Substitutions in an antibody Fv against a bacterial SirA-like protein

The target is a bacterial SirA-like protein domain-containing protein.

Target sequence (residues cited without a prefix): MTQLTADVTLDCTGLACPLPILKLSKAIAGMQPGQIIELIGTDSGSKDDVPAFCQRTNNTLLASREEGGRFIFYVKKGL

Starting Fv (heavy chain H:, light chain L:, each numbered sequentially): VH: QVQLVQSGAEVKKPGASVKVSCKAFGYTFTEYEIHWVRQAPGQGLEWVGWIMAHIGKTNYAQKFQGRVTMTRDTSISTAYMELSRLRSDDTAVYYCARVLLEKSWMDIWGQGTMVTVSS VL: DIQMTQSPSSVSASVGDRVTIACRASESIESYLNWYQQRPGKAPQLLIYAASKLHSGVPSRFSGSGSGTDFTLTINSLQPEDFATYYCQQMYTASSTFGGGTKLEIK

This is the structural model for those sequences.
Amino acid sequence: MTQLTADVTLDCTGLACPLPILKLSKAIAGMQPGQIIELIGTDSGSKDDVPAFCQRTNNTLLASREEGGRFIFYVKKGL
Amino acid sequence: QVQLVQSGAEVKKPGASVKVSCKAFGYTFTEYEIHWVRQAPGQGLEWVGWIMAHIGKTNYAQKFQGRVTMTRDTSISTAYMELSRLRSDDTAVYYCARVLLEKSWMDIWGQGTMVTVSS
Amino acid sequence: DIQMTQSPSSVSASVGDRVTIACRASESIESYLNWYQQRPGKAPQLLIYAASKLHSGVPSRFSGSGSGTDFTLTINSLQPEDFATYYCQQMYTASSTFGGGTKLEIK
């Protein structure tokens, strides 16, 4: 299985709403368009919040998975 | 108490600019977007755009692109909307409203600012 | 942009009546649909978010339903304070849009 390679990893383990999305938006602001960030968290609300954030901010959710109580998202910075 | 308080009414001539302020009270300003919505007399609501308080990123409705500028000053928890090259059909009440960064609804609105554009 | 079409544009009803207001999106917005109430001379107030969830403090006579493109606001047993204008709003895309509004008047 081919694994996505992220340019940035953001560990939000243990953080709850709104902190994972606040940190994601700040990290993306410092990236170049086309770069990929891996967001790791434990807040189940992120399953809805990350896709919604990407949709409203023109970033692309490339992949997401859940393993062992962790939610992992790969987001590509748009323009 | 959580509230948004807007600057007072403005009367402008065509071609001028207006800058409306929206000051936040009782909550962590940087966790929210500030949206701007206007309403011409007797008409419906029209979305103008938003600004993310923490990073200053903006998104404007296409109709206002090139004429609207949204800014904020986090040190005083205040958002601003400036509309330039005013014309008579910009006469409206301008509202600010907050949206928690990862959510999709406007739970608190300012009281509105009447902007009148007349010769 | 996603266009939001409300119907009817106005409705005349009596206290105690049941009223439904429709909102249609030009493409799917999933459940990212909100309803607002606006009394004359006042700012809008949130009633319903995520298509069907009541905002804090909103009376249970208000309900919302739908997903995708077709949505309904229902007001059971109208009260005098419910005579206002109602707006739907999508916040699915970066550029939000409102419906044209439905004015609810006393018969």

All structures and effects on binding described here are computed predictions, and none was measured in a laboratory.

The starting Fv is the first reference, the design a mutant has to beat. Its L:A94, in CDR-L3, rests against target R56. What does L:A94→H do?

Result: The mutant is predicted to bind far worse and is dropped. No reliable pose emerges, so one can only infer that the imidazole ring is too large for the space beside R56.

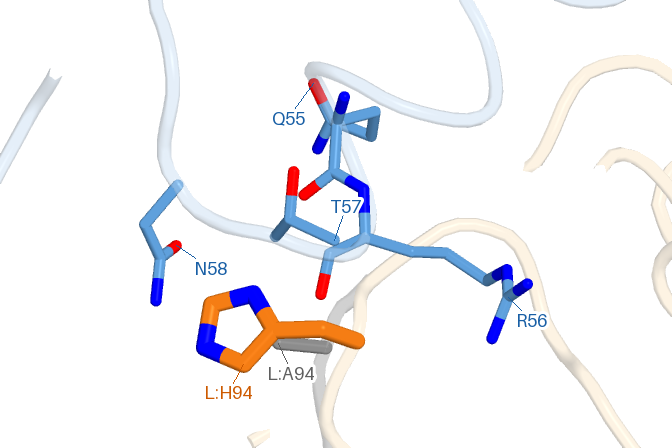
L:A94→H laid onto the reference pose, with the old side chain gray, the new one orange and target Q55, R56, T57 and N58 blue. Only one of the repeated predictions is pictured each time, with dashes for its possible hydrogen bonds; the discussion ignores those that don't recur across predictions.

What if L:A94→D puts an acid in place of the same methyl group beside R56?

Result: This brings a large predicted loss, again without a dependable pose, and alanine stays. A nearby arginine does not guarantee a salt bridge, and the carboxylate may be crowded or cut off from water.

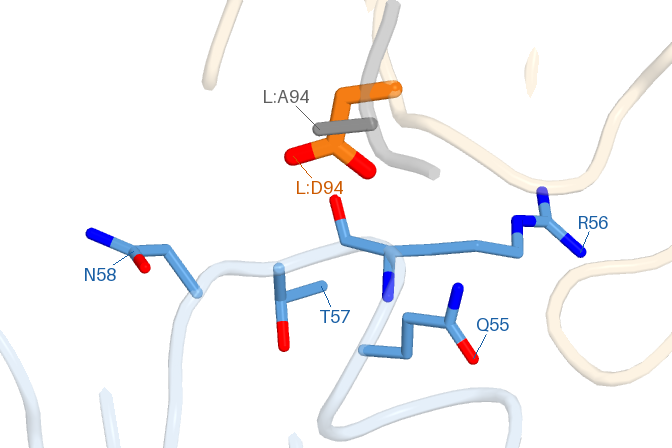
L:A94→D with target Q55, R56, T57 and N58.

In CDR-H1, H:E31 touches P18 in a target loop. How does H:E31→N fare?

Result: Predicted binding is about the same, and the reference stands. Asparagine still meets P18, suggesting that this contact has little use for a negative charge.

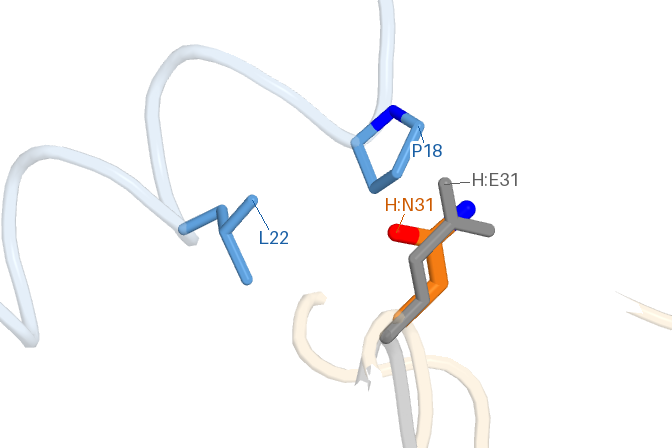
H:E31→N with target P18 and L22.

H:E102 in CDR-H3 lies against C17, P18, I21 and D49, its negative charge close to that of D49. What follows from H:E102→V?

Result: There is little predicted change, so glutamate remains. Valine touches P18, I21 and D49 but not C17, and H:M52 loses its contact with F53. Relief from charge repulsion may be offset by a poorer fit of the branched side chain.

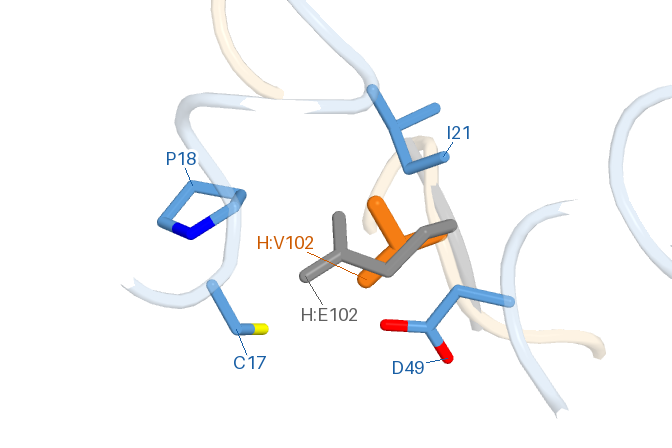
H:E102→V with target C17, P18, I21 and D49.

H:M52 in CDR-H2 leans on the helical residues F53 and T57. What happens with H:M52→I, an exchange between hydrophobic residues?

Result: The mutant is predicted to bind far more weakly and is set aside. It cannot be placed on the target with confidence. Isoleucine branches next to the backbone and perhaps cannot fit where slender, flexible methionine does.

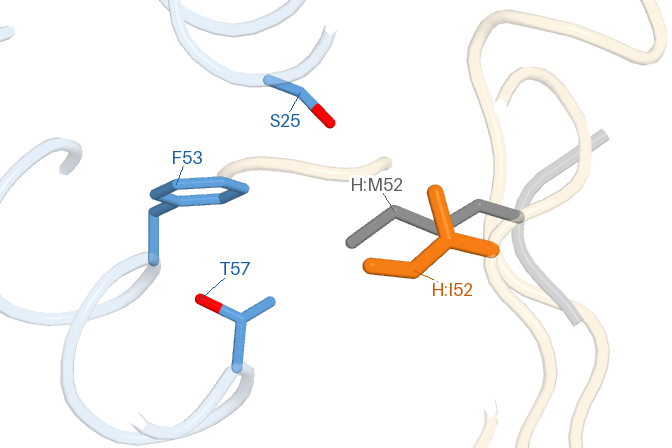
H:M52→I with target S25, F53 and T57.

Nearby in CDR-H2, H:H54 contacts L22 and hydrogen-bonds to S25 on a target helix. How does H:H54→L compare?

Result: A large predicted loss keeps histidine in place. There is no trustworthy pose to inspect, but leucine can supply neither a side-chain hydrogen bond nor a flat ring, and either could matter.

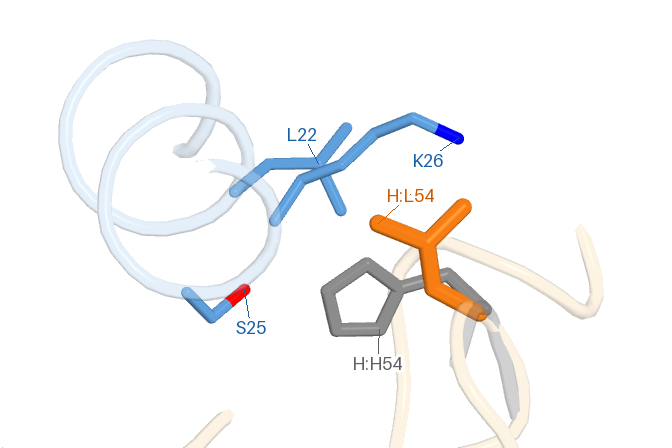
H:H54→L laid onto the reference pose, with target L22, S25 and K26.

The only target partner of H:E31 is P18. What is the effect of H:E31→Y?

Result: This mutant is predicted to bind better and becomes the reference. Tyrosine spans P18, L19 and L22. Elsewhere, H:H54 gains a hydrogen bond to the L22 backbone and H:L100 reaches P18, while the contacts of H:M52 with T57 and L:A94 with R56 fade. The aromatic ring probably covers this nonpolar patch better than glutamate or asparagine can.

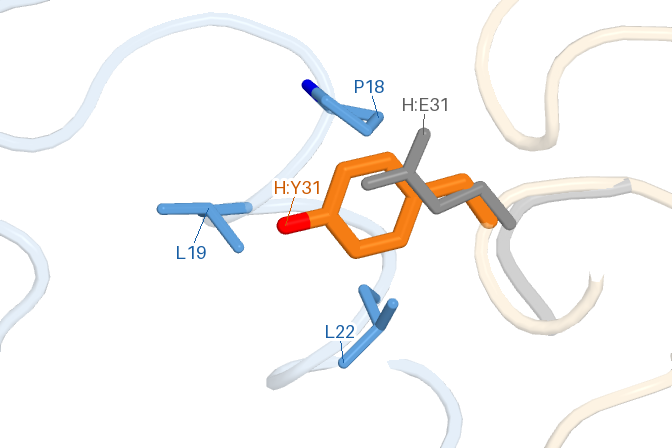
H:E31→Y with target P18, L19 and L22.

H:N59 in CDR-H2 has no lasting contact with the target. Does adding a charge through H:N59→E matter?

Result: The prediction hardly moves, and the substitution is not kept. Glutamate finds no steady partner either, which probably explains the indifference.

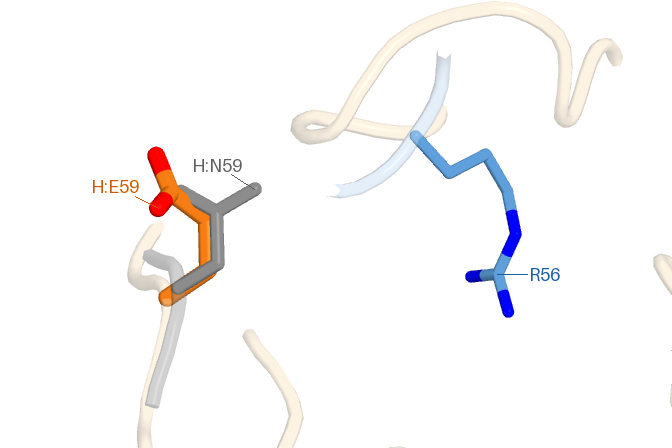
H:N59→E with target R56.

In this reference, H:E102 touches C17, P18, I21 and D49, with the like charges of both D43 and D49 close by. What does a neutral aromatic residue do here, in H:E102→Y?

Result: The mutant is predicted to bind much worse and is discarded. No convincing pose is found. Since valine removes the same charge without harm, the bulk of tyrosine is the likelier problem.

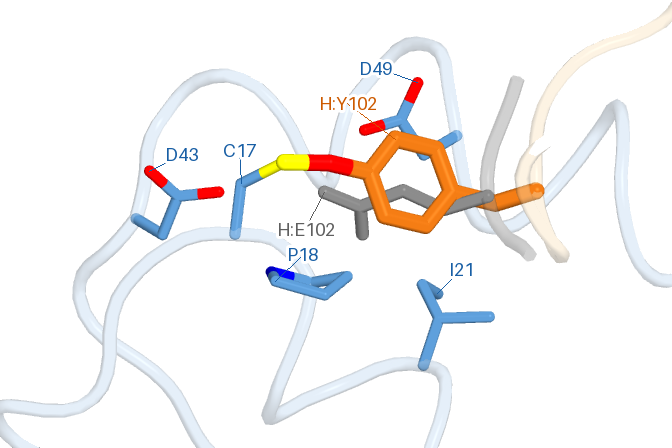
H:E102→Y with target C17, P18, I21, D43 and D49.

What about H:E102→R, which reverses the charge facing D43 and D49?

Result: The outcome is a predicted loss, and the reference holds. Arginine keeps the contacts with C17, P18, I21 and D49 and forms a salt bridge to D49. However, H:Y31 loses L19, H:M52 loses F53 and H:L100 loses P18. Making room for the long side chain seems to cost more than the charge pair returns.

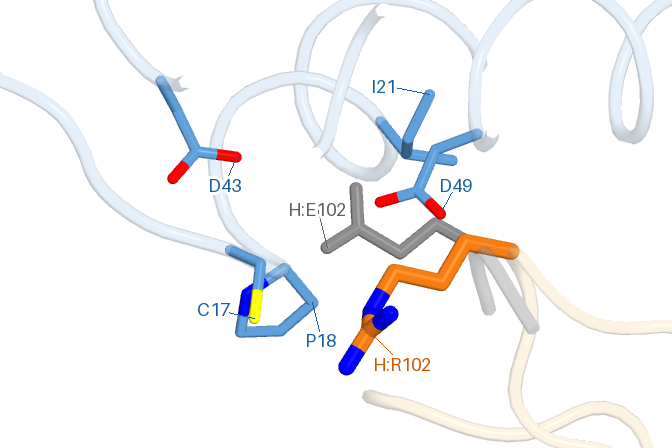
H:E102→R with target C17, P18, I21, D43 and D49.

L:Y92 in CDR-L3 sits against Q55 on a target helix. What comes of removing its hydroxyl with L:Y92→F?

Result: The two are predicted to bind about equally, so tyrosine stays. Phenylalanine also lies against Q55, which suggests that the ring is enough for this contact.

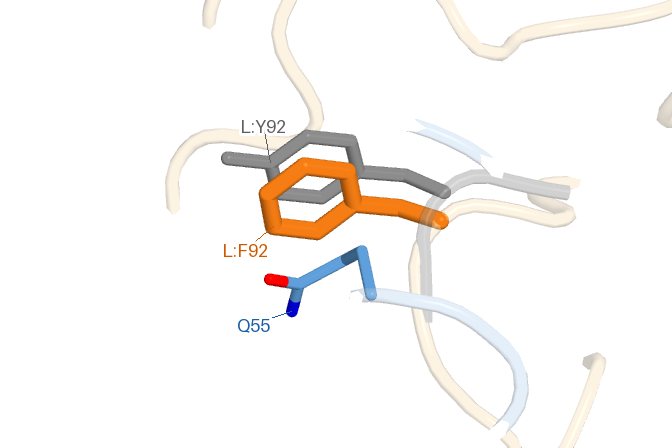
L:Y92→F with target Q55.

L:Y32 in CDR-L1 rests on the helical residue A52. How does L:Y32→M turn out?

Result: A predicted gain makes this the reference, which now carries H:Y31 and L:M32. Methionine only grazes A52, so the contacts do not explain the gain. A flexible chain may simply sit more easily against the helix than a broad ring.

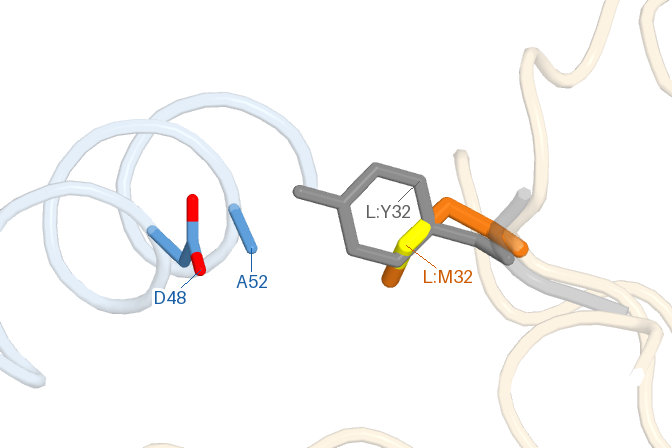
L:Y32→M with target D48 and A52.

H:E33 in CDR-H1 forms a salt bridge with R56. What does H:E33→K do?

Result: The mutant is predicted to bind much more weakly, has no reliable pose and is dropped. Lysine presumably replaces the attraction to R56 with repulsion between positive charges.

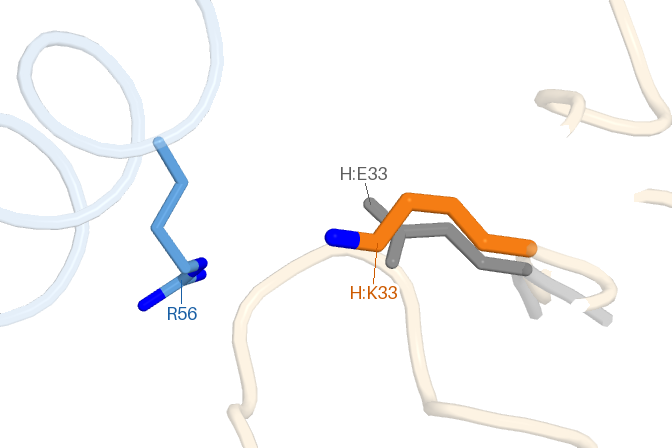
H:E33→K with target R56.

H:H54 now touches L22 and hydrogen-bonds to both S25 and the L22 backbone. How does another polar residue fare, in H:H54→N?

Result: The predicted loss is large, and histidine is retained. Asparagine keeps the L22 contact and the bond to S25 but lacks the backbone bond. Meanwhile H:K103 no longer lies snugly against D49, and H:M52 regains T57. Taken with the leucine mutant, this suggests that the site needs histidine's combination of ring shape and hydrogen bonding.

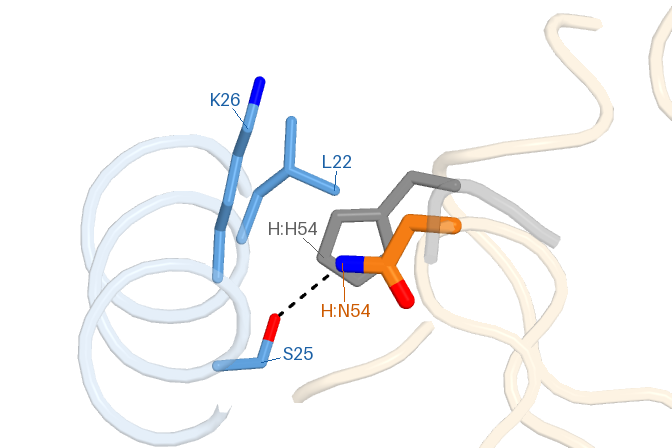
H:H54→N with target L22, S25 and K26.

In the current reference, L:A94 only brushes Q55, R56 and N58. What does L:A94→D do in this setting?

Result: Once more the mutant is predicted to bind far worse, with no dependable pose, and it is not kept. Even a lightly touching position may have little room for a larger, charged group.

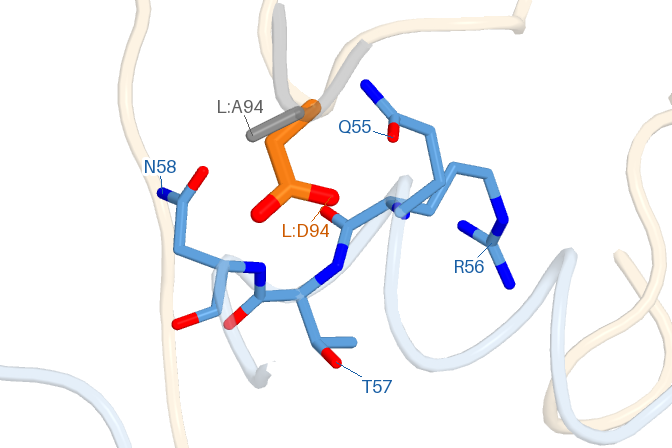
L:A94→D laid onto the reference pose, with target Q55, R56, T57 and N58.

H:E102 now contacts C17, I21 and D49, still near the charges of D43 and D49. What happens when H:E102→G removes the side chain?

Result: This mutant is predicted to bind far more tightly and becomes the reference. Glycine just skims I21, D49 and A52. H:M52 gains a contact with S25, and the backbone hydrogen bond between H:K103 and R56 disappears. Valine, tyrosine and arginine also remove the acid without a predicted gain, so charge alone is an unlikely explanation. Glycine probably also relieves crowding or lets the loop adopt a better shape.

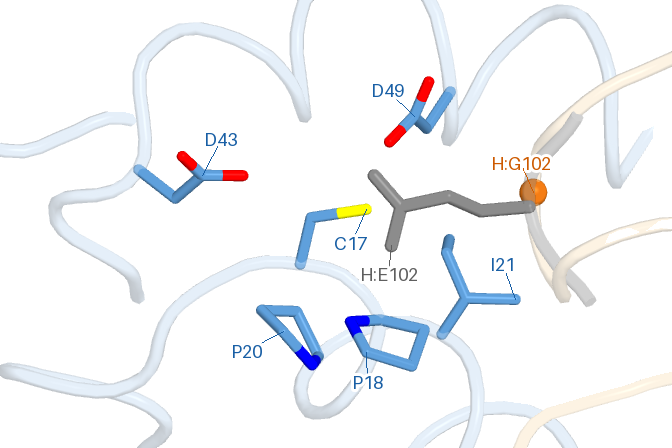
H:E102→G with target C17, P18, P20, I21, D43 and D49.

L:A94 remains in glancing contact with Q55, R56 and N58. What is the effect of adding a hydroxyl through L:A94→S?

Result: Predicted binding is essentially unchanged, and alanine stays. Serine makes the same light contacts, and the backbone hydrogen bond between H:K103 and R56 returns. Set against histidine and aspartate, serine suggests that this position tolerates small, neutral residues.

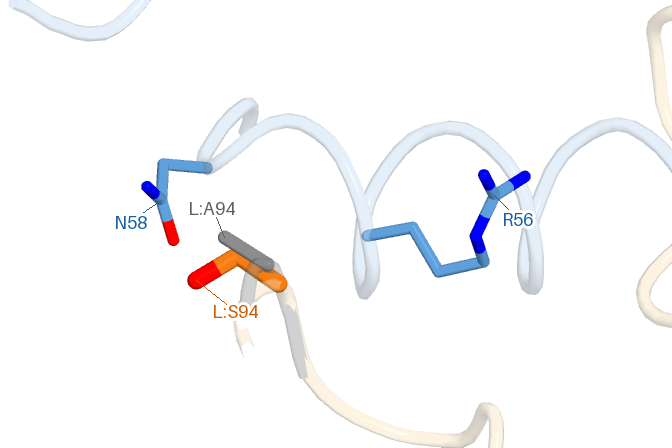
L:A94→S with target R56 and N58.

The best design overall combines H:E31→Y, L:Y32→M and H:E102→G. It is predicted to bind far better than the starting Fv, and its interface is modelled with confidence.

Its sequence: VH: QVQLVQSGAEVKKPGASVKVSCKAFGYTFTYYEIHWVRQAPGQGLEWVGWIMAHIGKTNYAQKFQGRVTMTRDTSISTAYMELSRLRSDDTAVYYCARVLLGKSWMDIWGQGTMVTVSS VL: DIQMTQSPSSVSASVGDRVTIACRASESIESMLNWYQQRPGKAPQLLIYAASKLHSGVPSRFSGSGSGTDFTLTINSLQPEDFATYYCQQMYTASSTFGGGTKLEIK

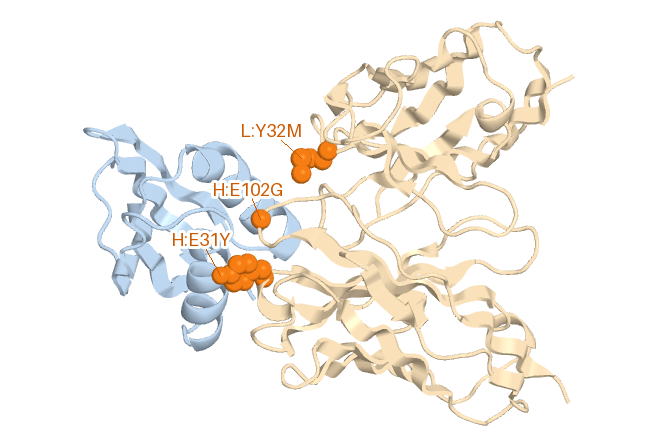
The whole final complex, with the target pale blue, the binder pale orange and the side chains that differ from the start as orange spheres.

Against this target, the predictions favor nonpolar cover for the patch from C17 to L22: an aromatic ring at H:31 over P18, L19 and L22, with H:L100 on C17 and P18 and H:L101 on I21 and L22. Around S25, they favor histidine at H:54 for its shape and hydrogen bonds, and flexible methionine at H:52. Salt bridges join H:E33 to R56 and H:K103 to D49. Further packing comes from H:W50 on T57, H:I55 on S25 and K26, L:M91 on R56, and tyrosine or phenylalanine at L:92 on Q55. The roles of H:W50, H:I55, H:L100, H:L101, H:K103 and L:M91 rest on modelled contacts alone, since no mutant tests them.

Elsewhere the predictions favor a light touch: glycine at H:102, alanine or serine at L:94, and methionine over tyrosine at L:32. They disfavor tyrosine or arginine at H:102, even where a salt bridge forms, as well as histidine or aspartate at L:94, a positive charge at H:33, branched isoleucine at H:52, and leucine or asparagine at H:54.